Client: The target is an NAD-binding protein from Bacteroidota, possibly just one domain of it: MKYLIIGLGNFGKTLAEELIDKGHEVIGVDNNEHIVDNIKDRISLAYILDATERSSLKALPLDEIDCAIVAIGQSMDSSLRTVAALKELSVKRIYARALDETHQSILGAMNIEKIFIPECYAARIFAEKFSSDIKRR

The starting minibinder is: DSDEKTVSEVRIKKLILIYLVLISVIKDIKEKGGDEEQKKKAKQAAEALNKDYEDVAEEIEKNNPEGNEELLAELKKYKDEALELLKEIQ

Computed backbone of the complex, before any changes:
Amino acid sequence: MKYLIIGLGNFGKTLAEELIDKGHEVIGVDNNEHIVDNIKDRISLAYILDATERSSLKALPLDEIDCAIVAIGQSMDSSLRTVAALKELSVKRIYARALDETHQSILGAMNIEKIFIPECYAARIFAEKFSSDIKRR
Amino acid sequence: DSDEKTVSEVRIKKLILIYLVLISVIKDIKEKGGDEEQKKKAKQAAEALNKDYEDVAEEIEKNNPEGNEELLAELKKYKDEALELLKEIQ
Repeated sequence: MKYLIIGLGNFGKTLAEELIDKGHEVIGVDNNEHIVDNIKDRISLAYILDATERSSLKALPLDEIDCAIVAIGQSMDSSLRTVAALKELSVKRIYARALDETHQSILGAMNIEKIFIPECYAARIFAEKFSSDIKRR
Repeated sequence: DSDEKTVSEVRIKKLILIYLVLISVIKDIKEKGGDEEQKKKAKQAAEALNKDYEDVAEEIEKNNPEGNEELLAELKKYKDEALELLKEIQ
């Protein structure tokens, strides 16, 4: 499958690398040149652009992607504007990282198919691992 | 101080952008119909953002009320619009 990952911080970068290792194609986007330069050799294509601007997103091959993943981790307003722009450009499948419950609520009201808070997900995994070690099966 | 004014402007502008998204979402729910879960999520978001609005407004009133008058009035306009639109989809 071909993924577009917007936001290449720690979560987005790791997600991109894991999807590549699983045999998918990944287009990565971040507005920070240093971040893009650090990952560009590990993924299929990397772009430096401001994803909150619809005109910037038009430069991407959006009709070729199977899923857009908005992984912006530091700015709720940037995340929401990016999701809105992707919807205006008729991207069919949008997944989004949420920073908190308010962010999740707005995304939910936008009918975003999958919304996730990575920190909450990781904490659940750790809790299961700790409990499993104690229970011994 | 220009650094403090710039930080306050950034906070207000970010909230304005978030409210504009929320307003667009509520208008879509009204026009295209939304299920009860979408309406619940929009209401939850508006309640949380109202707390953020109150925090920002109170902080600016204490620290630099004249430097941000126009932006704060614009933010209040969008906050009030979102609340009115929510009444229309109840």

Consultant: All structures and binding outcomes here are computed, and none has been measured.

Client: With A48→L in the binder's second helix, is predicted binding stronger or weaker?

Consultant: Stronger. Alanine touches only target T102, while leucine also reaches E101, and binder A45 gains contact with target S105. The longer nonpolar side chain probably covers more of this target helix. This becomes the parent, the design on which further mutations are made.

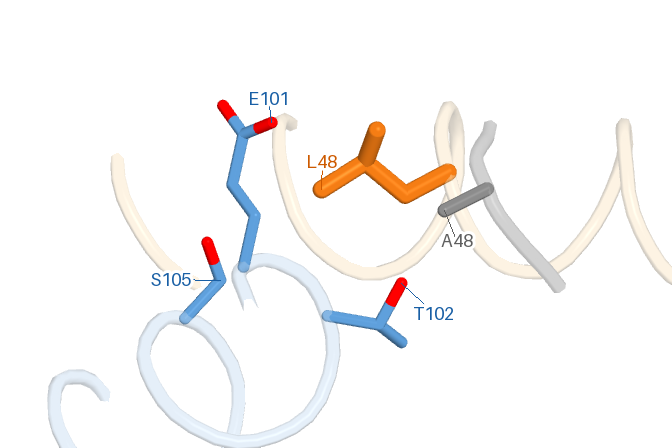
A48→L beside target E101, T102 and S105, with the old side chain gray, the new one orange and target residues blue. Dashes in these pictures mark polar contacts in a single prediction; some don't hold up in repeat predictions, and the text doesn't count them.

Client: Could Q44→M with L49→R, both in that helix, give a tighter hold?

Consultant: No, a far looser one is predicted, with no reliable docking. In the parent, Q44 hydrogen-bonds to target E101 and S105, and L49 rests against T102. Methionine cannot replace those bonds, and arginine brings charge to a nonpolar contact. Either could be responsible.

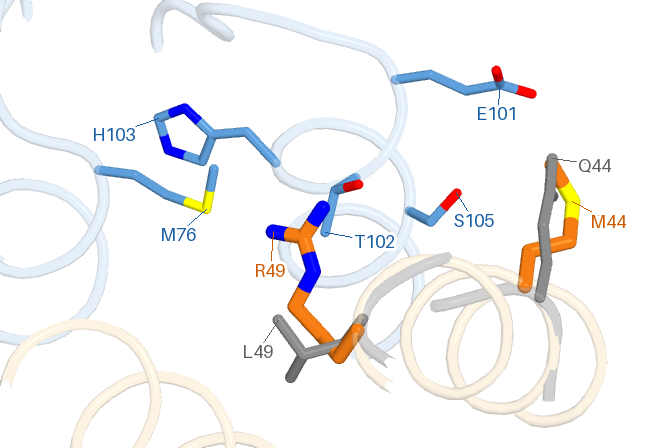
Q44→M and L49→R laid onto the parent's pose, near target M76, E101, T102, H103 and S105.

Client: Do L17→E in the first helix and A45→N in the second undermine what the parent does well?

Consultant: Yes, severely, in the model. L17 originally lies against target D77, and A45 against S105 and I106. The variant docks differently, with N45 hydrogen-bonding to target Y47 and the I48 backbone, and E17 near the like-charged target E64. An acid beside D77 or a larger polar group at 45 might disfavor the original pose.

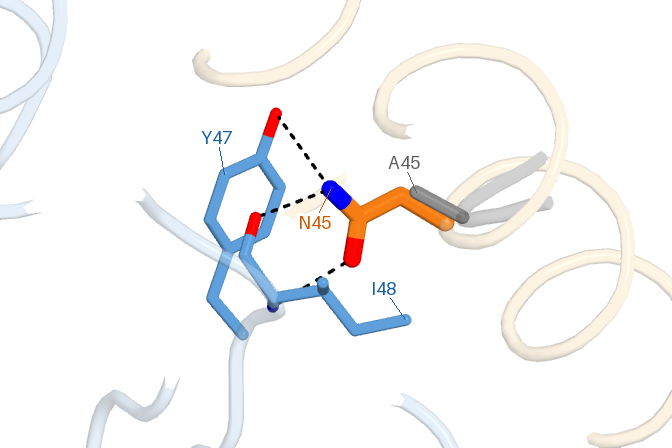
A45→N near target Y47 and I48, with the old binder laid onto the new pose.

Client: Is Q38→Y with L48→V expected to bind more strongly or more weakly?

Consultant: Much more weakly, and no convincing pose emerges. Binder Q38, in the second helix, normally hydrogen-bonds to the target's A109 backbone and touches N111. Tyrosine may not fit there, and valine may fall short of leucine's reach toward target E101, but the effects cannot be separated.

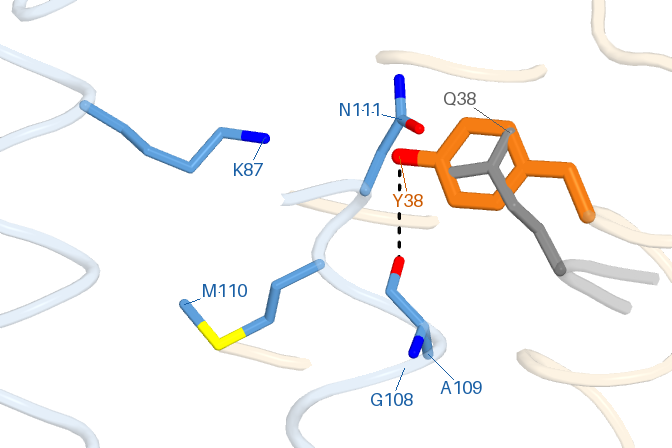
Q38→Y near target K87, G108, A109, M110 and N111.

Client: Could K41→N and D52→K, along the second helix, tighten the hold?

Consultant: Yes, a tighter hold is predicted. K41 lies across target S105, G108 and A109; asparagine gives up S105 but hydrogen-bonds to the G108 backbone. D52 only grazes target T102, whereas lysine settles against it and forms a salt bridge with D100 in a target loop. Binder V21 also gains contact with target M110, while binder Q44 loses its hydrogen bond to S105. Either new polar interaction could explain the gain, and both mutations carry forward.

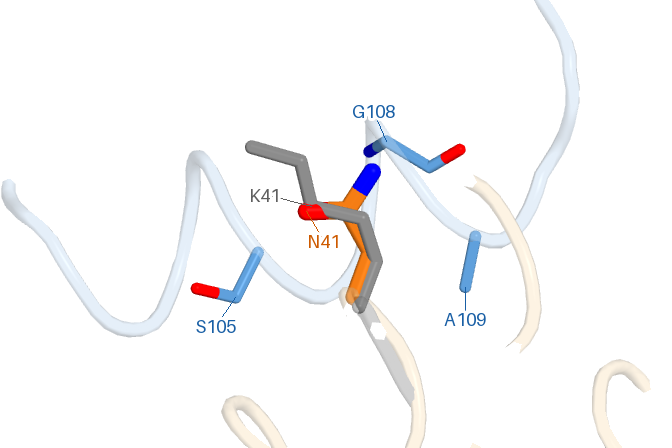
K41→N beside target S105, G108 and A109.

Client: Does L17→G undermine the parent?

Consultant: Yes, predicted binding weakens. Leucine leans on target D77 and R81, and glycine keeps no lasting contact. Glycine's flexibility may also destabilize the first helix.

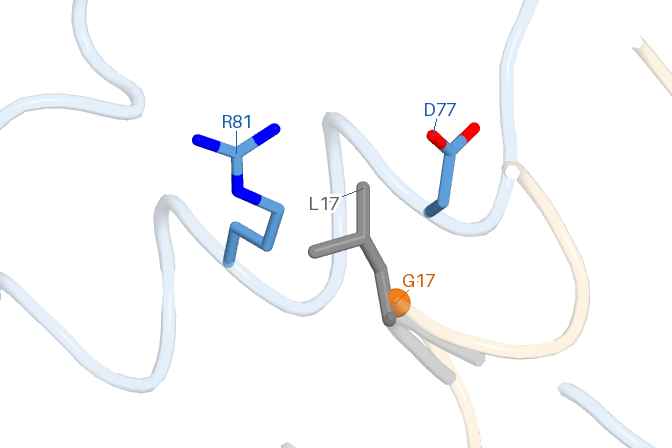
L17→G beside target D77 and R81.

Client: And I18→A next door: stronger or weaker?

Consultant: Far weaker, by prediction. Isoleucine nestles against target M76, D77 and L80, while alanine merely brushes M76 and I106. This single mutation suggests that the patch needs substantial hydrophobic bulk.

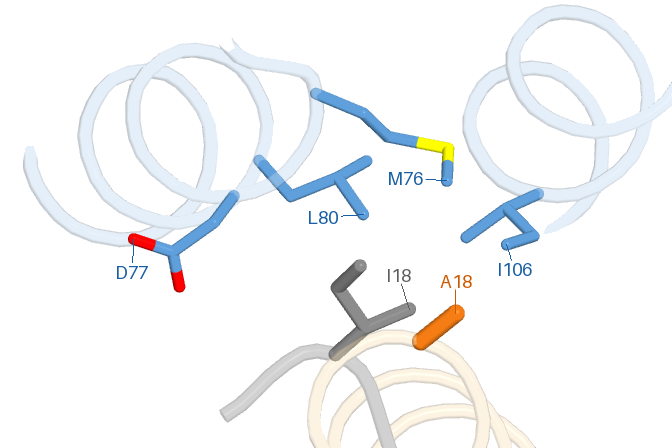
I18→A among target M76, D77, L80 and I106.

Client: Could Q44→K, A45→G, K51→Q and E54→Q, all in the second helix, improve the grip?

Consultant: Yes, the modelled grip is tighter. Lysine turns glutamine's hydrogen bond with target E101 into a salt bridge and still touches S105. Glycine only skims target T102, S105 and I106, having lost alanine's firmer contact with the latter two. Binder positions 51 and 54 make no stable target contact before or after. The charge pairing is a plausible cause, though this step doesn't isolate it. All four mutations join the parent.

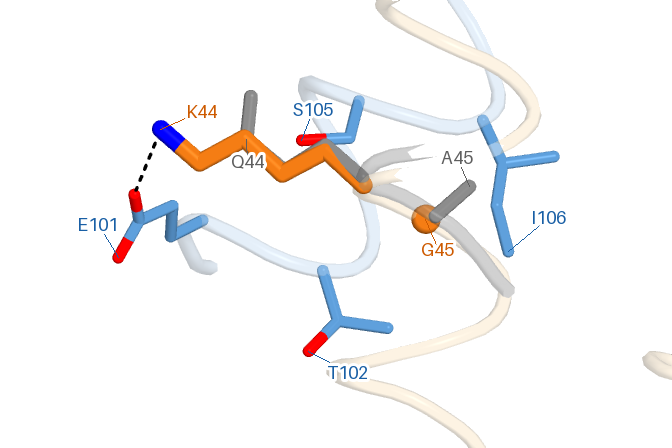
Q44→K and A45→G beside target E101, T102, S105 and I106.

Client: Do V21→T and L48→I set the parent back?

Consultant: Yes, the predicted loss is large. V21, in the first helix, contacts target L80, R81 and M110, but threonine keeps only L80. Isoleucine at 48 retains target E101 and T102. A hydroxyl in a largely hydrophobic patch is the likelier problem, although isoleucine's different branching could contribute.

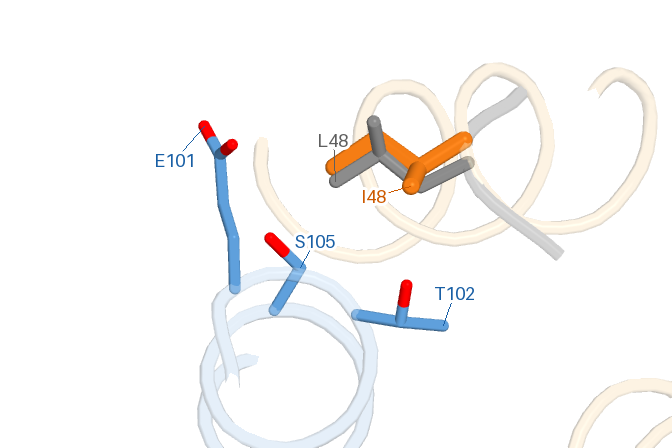
L48→I beside target E101, T102 and S105.

Client: Which word fits K44→Q, G45→A, K52→E and E59→K together: stronger or weaker?

Consultant: Weaker, as computed. Q44 trades the salt bridge with target E101 for a hydrogen bond, and E52 loses both target D100 and T102. A45 regains firm contact with target S105 and I106, while position 59 stays off the interface. Binder N41 picks up S105 but loses its bond to the target's G108 backbone. Removing positive charges opposite an acidic patch probably matters, though no mutation stands alone here.

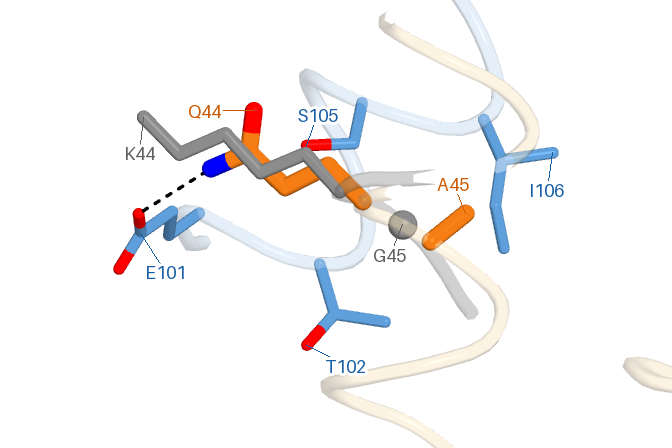
K44→Q and G45→A beside target E101, T102, S105 and I106.

Client: Could L17→V with K44→R hold the target more tightly?

Consultant: No, the predicted hold stays similar. Valine keeps leucine's contact with target R81 and adds D77. Arginine preserves the salt bridge to target E101 and the contact with S105, so either positive side chain seems to serve. The parent stays.

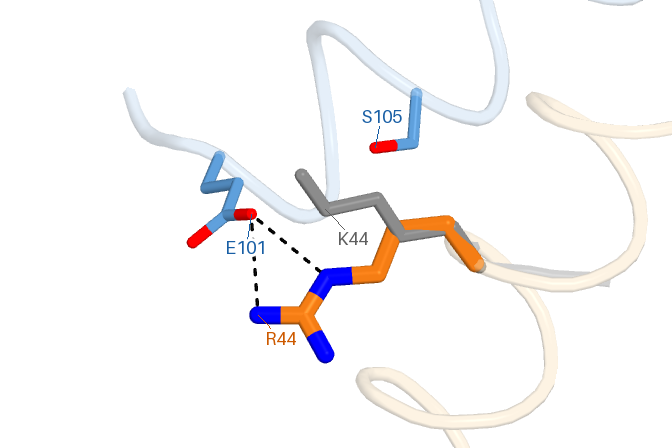
K44→R beside target E101 and S105.

Client: Do V21→A, L22→S, I29→S and G45→P undermine the parent?

Consultant: Yes, heavily: the prediction finds no dependable binding arrangement. Alanine shrinks the side chain facing target L80, R81 and M110. In the parent's first helix, L22 has no persistent target contact and I29 just brushes target A109, so the serines may disturb the binder's own packing. Proline, replacing a glycine close to target S105 and I106, could distort the second helix. Blame cannot be assigned.

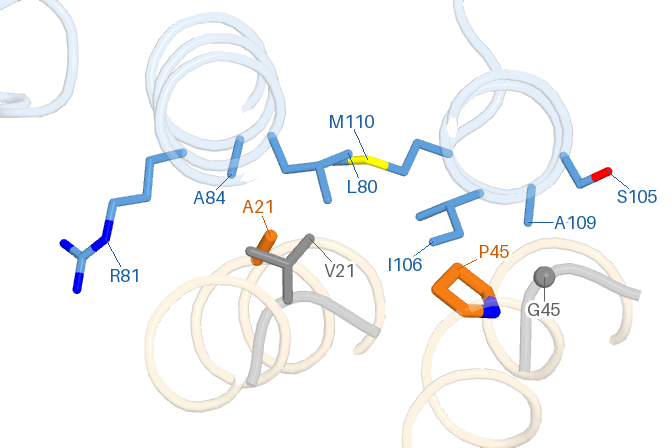
V21→A and G45→P near target L80, R81, A84, S105, I106, A109 and M110.

Client: Is L17→Y stronger or weaker?

Consultant: Neither; the predictions are about equal. Tyrosine rests against target R81 as leucine does, so there appears to be room for a ring but no reward. Leucine is kept.

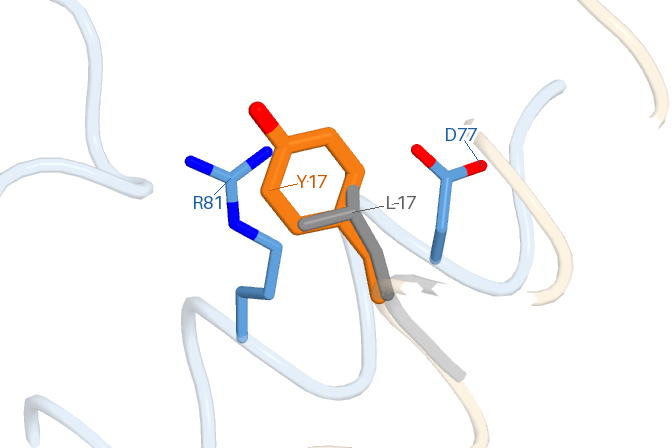
L17→Y beside target D77 and R81.

Client: Could L22→K secure a tighter hold?

Consultant: No, the expected hold is far looser, without a trustworthy pose. Target contacts don't explain this, since L22 has no steady ones. Lysine may bury a charge between the binder's helices or near the interface.

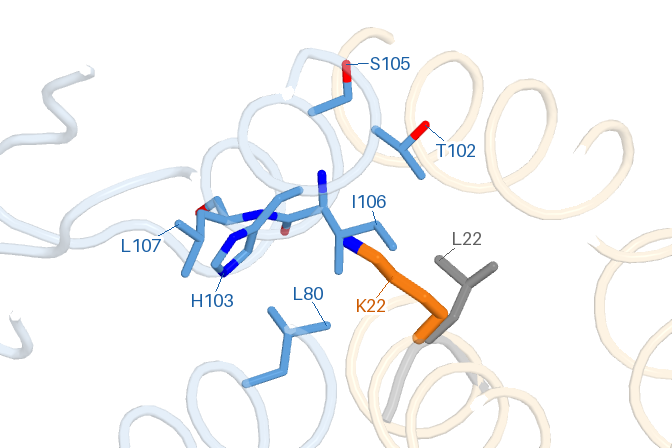
L22→K laid onto the parent's pose, near target L80, T102, H103, S105, I106 and L107.

Client: Do I18→V, V25→A, A42→E and K52→R erode the parent's strengths?

Consultant: Yes, predicted binding falls sharply and the placement becomes uncertain. The first two trim first-helix side chains, I18 facing target M76, D77 and L80, and V25 facing A109 and M110. Glutamate adds bulk and charge where A42 scarcely meets target A109. Arginine could in principle keep lysine's salt bridge to target D100, but its own effect is unknown.

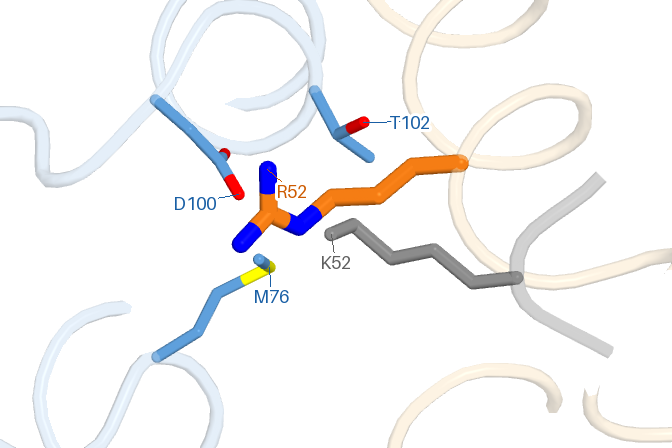
K52→R laid onto the parent's pose, near target M76, D100 and T102.

Client: Does V25→I come out stronger or weaker?

Consultant: About equal in the model. Both residues contact target A109 and M110, so the extra carbon seems to fit without adding much. Valine stays.

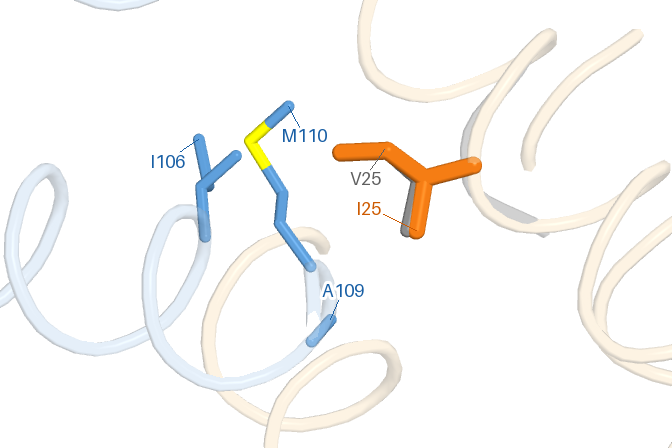
V25→I beside target I106, A109 and M110.

Client: Could G45→F strengthen the hold?

Consultant: No, it is predicted to be far looser, with no credible docking. Glycine sits just within reach of target T102, S105 and I106, and a phenyl ring probably cannot fit between the helices.

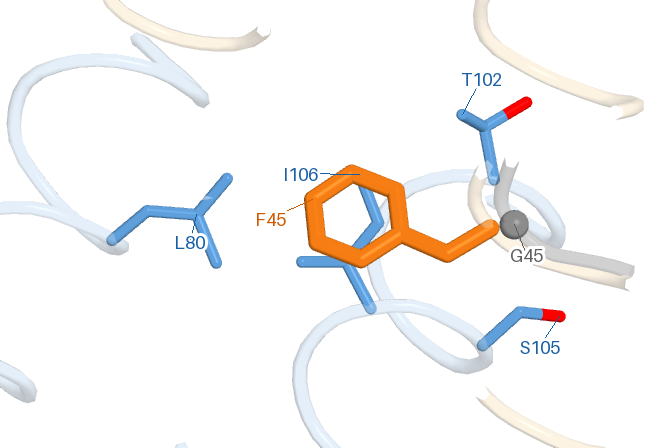
G45→F laid onto the parent's pose, near target L80, T102, S105 and I106.

Client: Which design is best overall?

Consultant: The one from step eight, combining K41→N, Q44→K, A45→G, A48→L, K51→Q, D52→K and E54→Q. Its interface is modelled with confidence, and its predicted binding is far better than the starting design's. Its sequence is: DSDEKTVSEVRIKKLILIYLVLISVIKDIKEKGGDEEQKKNAKKGAELLNQKYQDVAEEIEKNNPEGNEELLAELKKYKDEALELLKEIQ

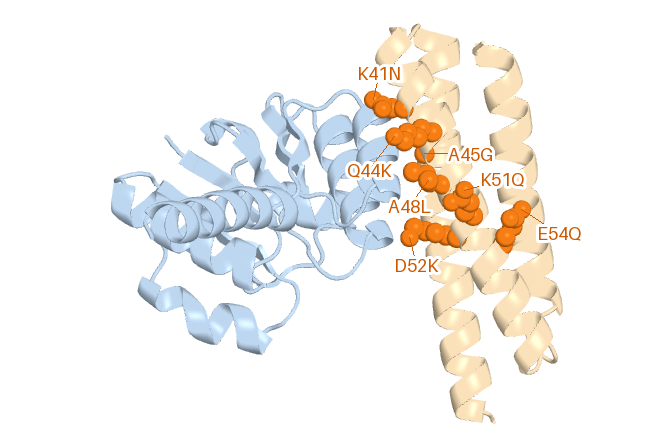
The final complex, with the target pale blue, the binder pale orange and side chains that differ from the start as orange spheres.

Client: What does this target want from a binder?

Consultant: On the first helix, the predictions favor hydrophobic side chains: I18 against target M76 and L80, V21 against L80 and M110, and valine or isoleucine at 25 against A109 and M110. Binder K14 adds contact with target D77, and position 17, beside target R81, accepts leucine, tyrosine or apparently valine.

On the second helix, they favor Q38 and N41 hydrogen-bonding to the target backbone at A109 and G108, leucines at 48 and 49 over target T102, and positive charges facing the target's acids: lysine or arginine at 44 for E101, and lysine at 52 for D100. Position 45 suits glycine or alanine.

They argue against glycine at 17, alanine at 18, lysine at 22 and a bulky ring at 45. Less certainly, since those mutations came in combinations, they discourage a polar or smaller residue at 21 and acids at 17 or 52.